# Side-chain replacements in a minibinder against a UPF0033 domain

The target was a UPF0033 domain-containing protein from the Terrabacteria group, possibly one domain of it: MKKIDVSGKDCPVPLLTLQKTLGDCLDGEEIELTFTCPEAVETLPNYCDQNHLQITNFEQHDNGAWTISIQK

The starting design was an 80-residue minibinder: QLQAIIDRFKNRNGAQYAYHGYILEYRFRRGRAAGLSREETMRRIERLIRRYRRRFLSRVSEEDRRDAERFFDEVERLLQ

Folding the sequences together gives this model.
Amino acid sequence: MKKIDVSGKDCPVPLLTLQKTLGDCLDGEEIELTFTCPEAVETLPNYCDQNHLQITNFEQHDNGAWTISIQK
Amino acid sequence: QLQAIIDRFKNRNGAQYAYHGYILEYRFRRGRAAGLSREETMRRIERLIRRYRRRFLSRVSEEDRRDAERFFDEVERLLQ
């Protein structure tokens, strides 16, 4: 599992970070990405769908940040 | 009522339903911030929900299809 926090970064940093991290992942490895850019709420799931990546969790925390969990 | 629909997605077991609730919430806020009327924003939300229904049903297992159909039927009923 890889855990990455890009809170406070503007879009498209969350997407670019996901893409870079996937290059380092083994098949079946999970990524947990925490972000605060609202646009990424839509762009990350759309990217996952287009690339056949399974979303295993998606939640919003009390401070407003989101965490998306993705399996390669 | 949009909030009821959003809550239905967010509270349904399974990440594949929950993240759609977060996207619908984001899209409503974005449309209103961009100056779209509430009616125009809701029309776009309805189109998104129907797109989700088609995509979800095309990818769901036979085992889960009837539950997914019932879920989207309820969501579309709430859109009225």

The target site joined a helical stretch, carrying Pro38, Glu39, Val41, Glu42, Pro45, Asn46 and Asp49, to a strand running from Ile55 through Phe58. It thus offered both nonpolar surface and acidic side chains. The binder's second helix lay across it, while the third reached target Asp49 with two arginines.

All structures and effects described here came from computation, with no experimental measurement. Each round was made from, and compared with, the best design so far, called the reference.

## Round 1: Ala15Lys + Ala18Phe + Tyr26His + Arg55Ser

Binder Ala15 lay against target Ile55, Thr56 and Asn57, and Ala18 grazed target Phe58. Tyr26 covered target Pro38, Glu39 and Glu42, while Arg55 formed a salt bridge with target Asp49. Together, the replacements were predicted to diminish binding. The variant could not be placed reliably on the target, and no single change could be blamed.

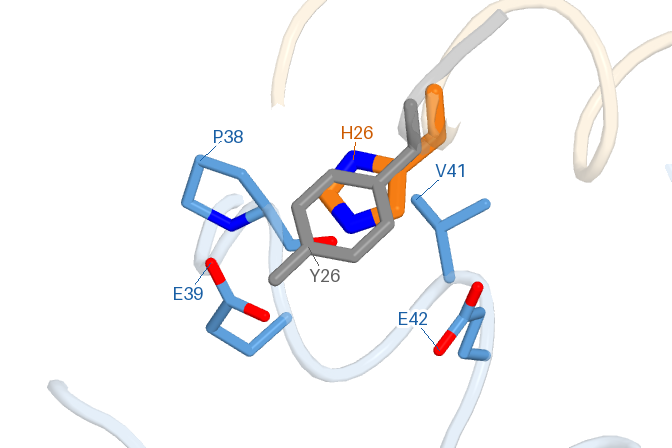
Tyr26His is shown with the old side chain in gray, the new one in orange, and target Pro38, Glu39, Val41 and Glu42 in blue. Here and below, any dashes link polar atoms that lie close in one sampled model; only those that persist from model to model count as bonds in the text.

## Round 2: Arg51Glu

Arg51, in the binder's third helix, had no lasting contact with the target. Predicted binding was essentially unchanged, so the starting design remained the reference. Glutamate made no lasting contact either, which probably explains why reversing the charge mattered so little.

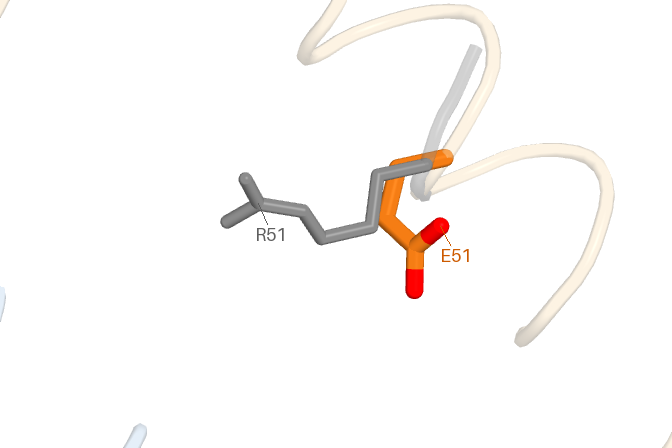
Arg51Glu is shown with no target residue close enough to draw.

## Round 3: Tyr22Ala

Tyr22, in the binder's second helix, rested on target Phe58, Glu59 and Gln60 and hydrogen-bonded to the Gln60 backbone. The predicted effect was positive, and Ala22 entered the reference. Alanine still touched Phe58, and binder Lys10 gained a hydrogen bond to Gln60. A methyl group may have let the helix settle more comfortably against the strand.

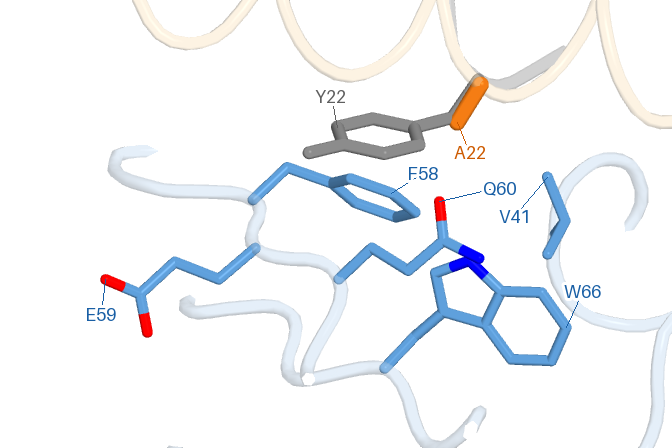
Tyr22Ala is shown beside target Val41, Phe58, Glu59, Gln60 and Trp66.

## Round 4: Ile23Lys

Binder Ile23, in the second helix, sat against target Val41, Glu42 and Pro45. The lysine variant was predicted to bind worse and was dropped. No dependable bound arrangement emerged. Despite the nearby glutamate, a long, charged side chain may have fitted poorly on this partly nonpolar patch.

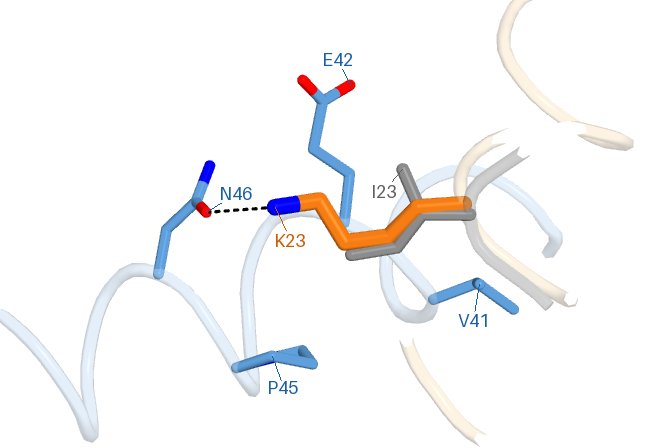
Ile23Lys is shown with target Val41, Glu42, Pro45 and Asn46.

## Round 5: Arg30Lys

Farther along that helix, Arg30 formed a salt bridge with target Glu42. The predicted effect was neutral, and arginine stayed. Lysine held no steady contact, suggesting that this bridge contributed little.

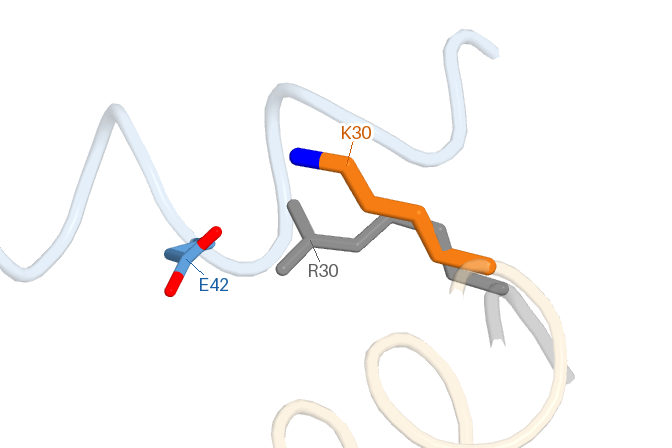
Arg30Lys is shown near target Glu42.

## Round 6: Ala18Gly

Binder Ala18, also in the second helix, now rested against target Phe58. Predicted binding was much weaker with glycine, so alanine was kept. The complex could not be modelled with confidence. Removing the methyl group probably cost both nonpolar contact and helix stability at this position.

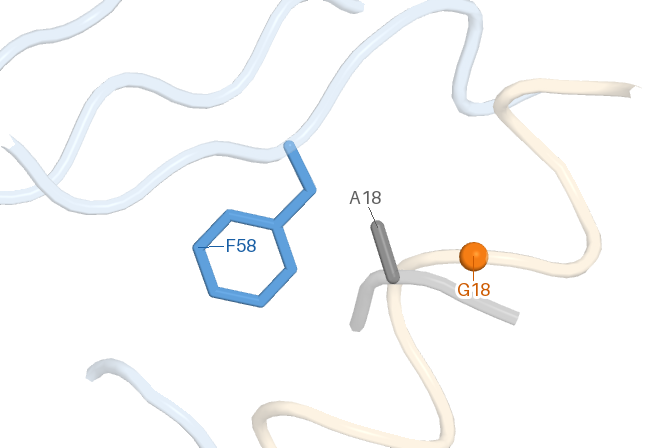
Ala18Gly is shown next to target Phe58.

## Round 7: Asn11Gly

Asn11 lay in a binder loop without persistent target contact. Its replacement was predicted to boost binding and was carried forward.

Gly11 made no steady contact itself, but binder Gln16 gained a hydrogen bond to the target Ile55 backbone, and binder Tyr52 gained bonds to target Glu42 and Asn46. Binder Lys10, Ile23 and Arg30 lost their links to target Gln60, Pro45 and Glu42, respectively. Glycine permits unusual backbone angles and may have eased the loop, letting the helices readjust.

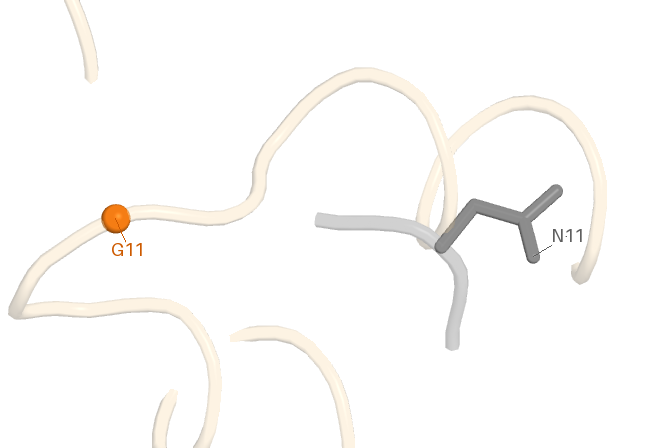
Asn11Gly is shown with the old binder superimposed on the new model and no target residue close enough to draw.

## Round 8: Tyr19Met

Tyr19, in the binder's second helix, spanned target Pro45, Ile55 and Phe58. The predicted effect was negative, and the reference stood. Methionine reached Pro45 and Phe58 but missed Ile55. The hydrogen bonds from binder Gln16 to target Ile55 and from binder Tyr52 to target Asn46 also disappeared. The broad tyrosine side chain probably bridged the target's helix and strand better.

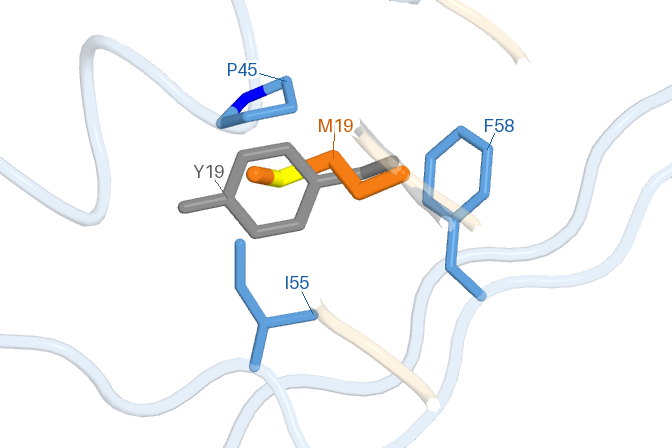
Tyr19Met is shown among target Pro45, Ile55 and Phe58.

## Round 9: Ile23His + Tyr26His + Tyr52Ser + Arg59Lys

Binder Ile23 touched target Val41 and Glu42, and Tyr26 covered target Pro38, Glu39 and Glu42. In the third helix, Tyr52 hydrogen-bonded to target Glu42 and Asn46, and Arg59 paired with target Asp49. This combination was predicted to bind far worse and was discarded. Its placement was uncertain, and the individual effects could not be separated.

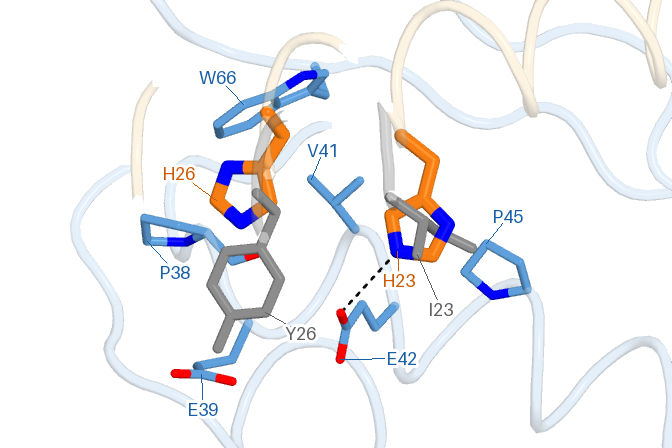
Tyr26His and Ile23His are shown with target Pro38, Glu39, Val41, Glu42, Pro45 and Trp66.

## Round 10: His20Tyr

His20, in the binder's second helix, made no consistent target contact. Tyrosine was predicted to diminish binding sharply and was not kept. No reliable complex was obtained, and the contacts did not explain the loss.

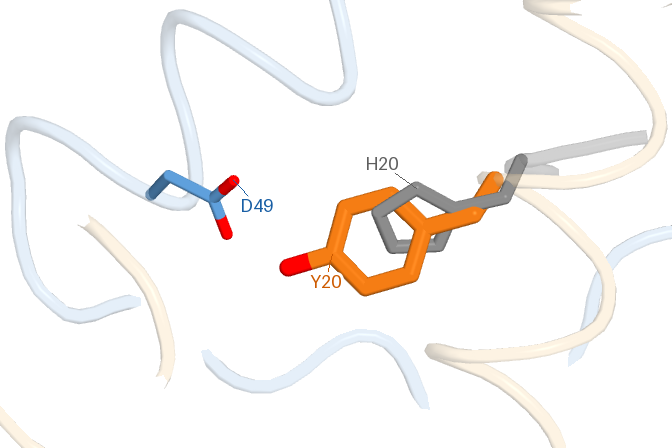
His20Tyr is shown near target Asp49.

## Round 11: Tyr19Leu

Binder Tyr19 still lay across target Pro45, Ile55 and Phe58. With leucine, predicted binding was weaker, so tyrosine remained. Like methionine, leucine kept Pro45 and Phe58 but lost Ile55 and the same hydrogen bonds. Binder Tyr26 also slipped off target Glu42. Nonpolar character alone seemed insufficient without the reach of tyrosine.

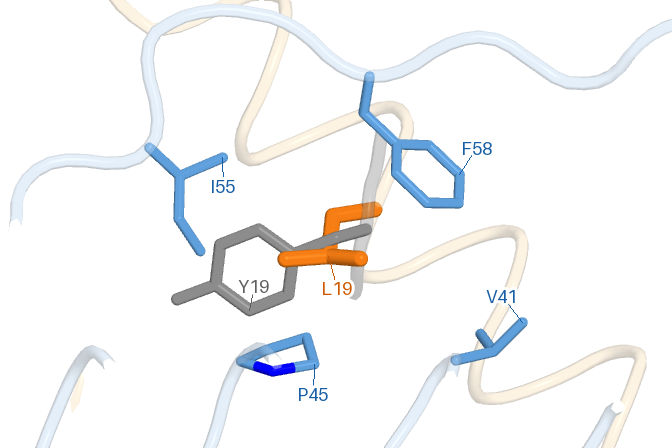
Tyr19Leu is shown among target Val41, Pro45, Ile55 and Phe58.

## Round 12: Tyr26Phe

This replacement removed only the hydroxyl of binder Tyr26, the residue covering target Pro38, Glu39 and Glu42. It had a negative predicted effect and was set aside. Phenylalanine retained Pro38 and Glu39 but lost Glu42, and binder Tyr52 lost its bond to target Asn46. The hydroxyl probably helped extend the contact toward Glu42.

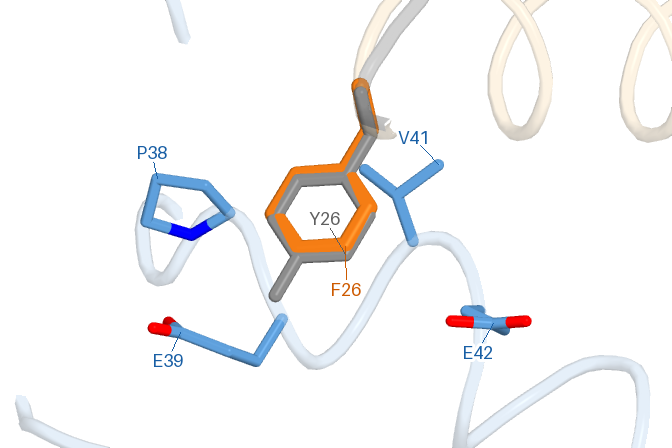
Tyr26Phe is shown beside target Pro38, Glu39, Val41 and Glu42.

## Round 13: Ile23Leu

Binder Ile23, touching target Val41 and Glu42, was exchanged for its isomer. Predicted binding was much weaker, leaving the reference unchanged. The variant found no well-defined position on the target. Since the two residues match in size, their different branching was the likely cause.

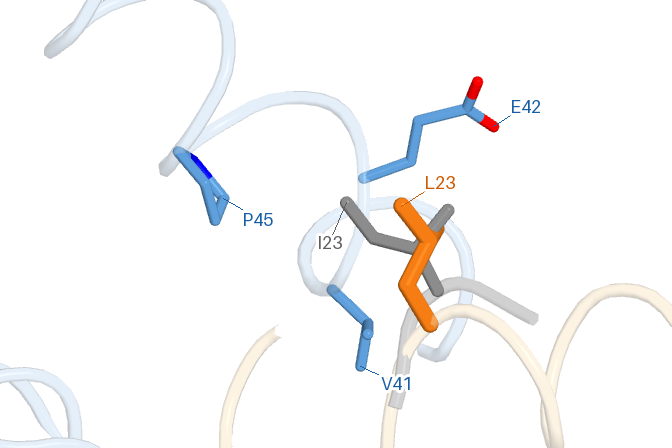
Ile23Leu is shown with target Val41, Glu42 and Pro45.

## Round 14: Ile23Thr

The same isoleucine, against target Val41 and Glu42, gave way to a similarly branched but polar residue. The variant was predicted to bind far worse and was dropped. Thr23 touched Glu42 and hydrogen-bonded to the Val41 backbone. However, binder Tyr52 lost its bonds to target Glu42 and Asn46, and binder Arg55 lost one to Asn46. Satisfying the new hydroxyl may have drawn the interface into a less favorable arrangement.

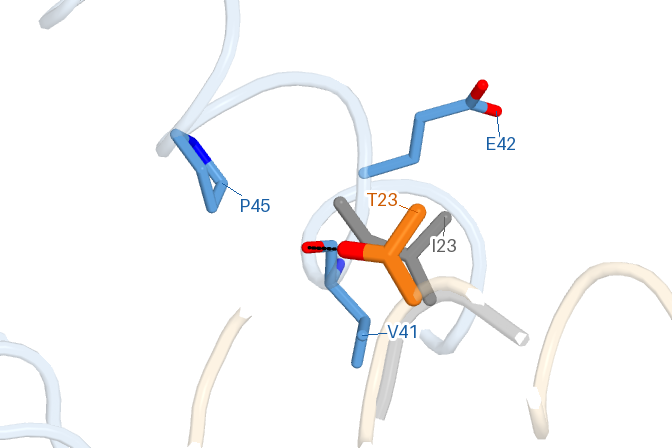
Ile23Thr is shown with target Val41, Glu42 and Pro45.

## Round 15: Gln1Ser + Ile23Gly + Tyr52Lys + Phe56Met

Binder Ile23 contacted target Val41 and Glu42, and Tyr52 bonded to target Glu42 and Asn46. Neither Gln1, at the binder's terminus, nor Phe56, in its third helix, had a steady target partner. The set was predicted to boost binding greatly, and all four replacements joined the reference.

Gly23 only brushed Val41 and Glu42, and the other new residues made no lasting contact. Hydrogen bonds from binder Gln16 to target Ile55 and from binder Arg55 to target Asn46 vanished too. The contacts therefore did not explain the gain. Glycine may have relieved crowding, but no replacement was tested alone.

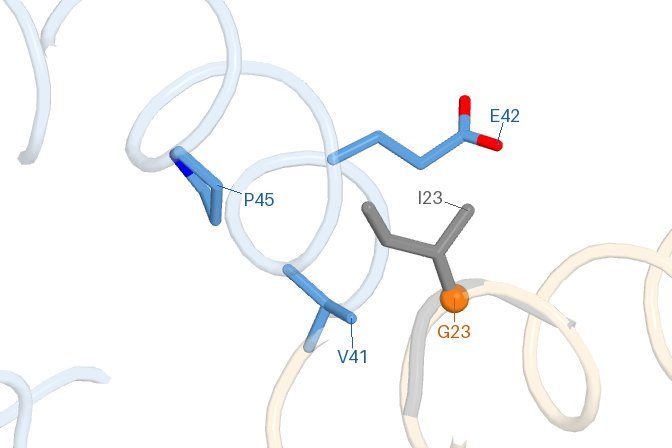
Ile23Gly is shown with target Val41, Glu42 and Pro45.

## Round 16: Tyr26Lys + Arg27Lys + Arg55Lys + Arg59Asn

Binder Tyr26 lay over target Pro38, Glu39 and Glu42. Arg27 leaned on target Glu42 and formed a salt bridge with it, while Arg55 and Arg59 paired with target Asp49. The predicted effect was strongly negative, and the reference held. No trustworthy complex emerged. Losing the ring and three arginines together probably removed too much of the interface for lysines to restore.

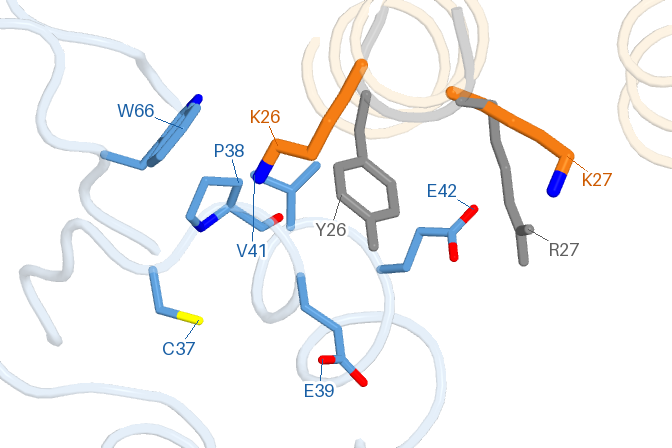
Tyr26Lys and Arg27Lys are overlaid on the earlier complex, near target Cys37, Pro38, Glu39, Val41, Glu42 and Trp66.

## Round 17: Tyr19Phe + Tyr26Leu + Arg27Lys + Arg59His

Binder Tyr19 spanned target Pro45, Ile55 and Phe58, and Tyr26 covered target Pro38, Glu39 and Glu42. Arg27 and Arg59 bridged to target Glu42 and Asp49, respectively. Predicted binding was far weaker, and nothing was carried forward.

The binder shifted, with Phe19 adding target Phe35, Val41, Leu44 and Ile68 to its partners. Leu26 met target Pro38 and Val41, Lys27 only grazed target Glu42, and His59 lay against target Asp49, Gln50 and His52. New polar links joined the binder's Arg12 backbone, Gln16 and Arg30 to target Gln54, Asp49 and Glu39, respectively. These gains apparently could not offset the loss of the original salt bridges and fit.

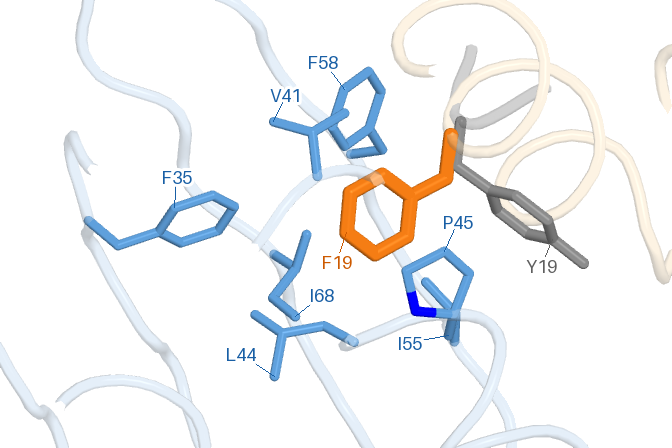
Tyr19Phe is shown among target Phe35, Val41, Leu44, Pro45, Ile55, Phe58 and Ile68.

## Round 18: Ala15Leu + Ala18Met + Gly23Asp + Tyr26Met

Binder Ala15 touched target Ile55 and Asn57, and Ala18 met target Phe58. Gly23 skimmed target Val41 and Glu42, while Tyr26 covered target Pro38, Glu39 and Glu42. The replacements were predicted to diminish binding greatly and were discarded. The bound arrangement was uncertain. Added bulk, an acid near Glu42 and the missing ring could each have contributed.

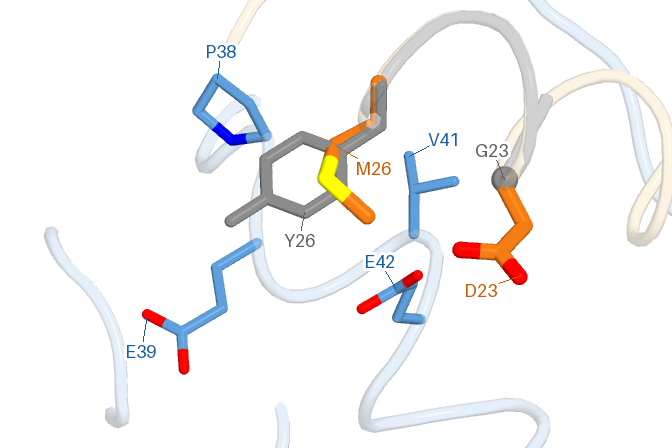
Tyr26Met and Gly23Asp are overlaid on the earlier complex, beside target Pro38, Glu39, Val41 and Glu42.

## Round 19: Arg53Lys

Arg53, in the binder's third helix, had no stable target contact. The lysine variant was predicted to bind better and became the reference. Lys53 had none either, so the contacts offered no explanation.

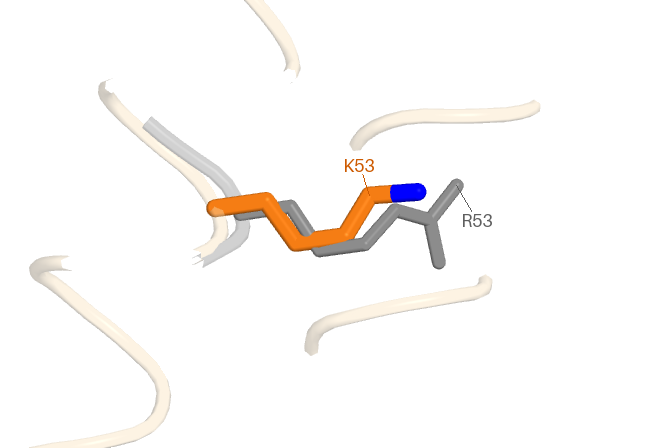
Arg53Lys is shown with no target residue close enough to draw.

## The resulting design

The best design overall carried Gln1Ser + Asn11Gly + Tyr22Ala + Ile23Gly + Tyr52Lys + Arg53Lys + Phe56Met. Its predicted binding was much stronger than that of the starting design, and its interface was modelled with confidence.

Its sequence was: SLQAIIDRFKGRNGAQYAYHGAGLEYRFRRGRAAGLSREETMRRIERLIRRKKRRMLSRVSEEDRRDAERFFDEVERLLQ

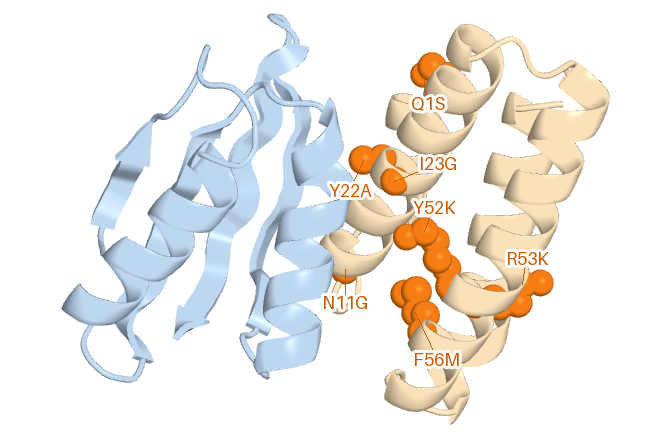
The whole final complex is shown with the target in pale blue, the binder in pale orange, and side chains that differ from the start as orange spheres.

## What this target wants from a binder

The predictions favored two tyrosines on the binder's second helix: Tyr19 across target Pro45, Ile55 and Phe58, and Tyr26 over target Pro38, Glu39 and Glu42. Small residues surrounded them, with Ala15 against target Asn57, and Ala18 and Ala22 against target Phe58. Glycine was favored at loop position 11 and, as part of a combined change, at position 23. Binder Arg27 and Arg59 supplied salt bridges to target Glu42 and Asp49, although neither was tested alone.

The predictions argued against methionine or leucine at binder position 19, removing the hydroxyl at 26, glycine at 18, tyrosine at 20, and lysine, leucine or threonine at 23. Overall, they favored a helix face of small side chains around two tyrosines, with arginines to meet the target's acids.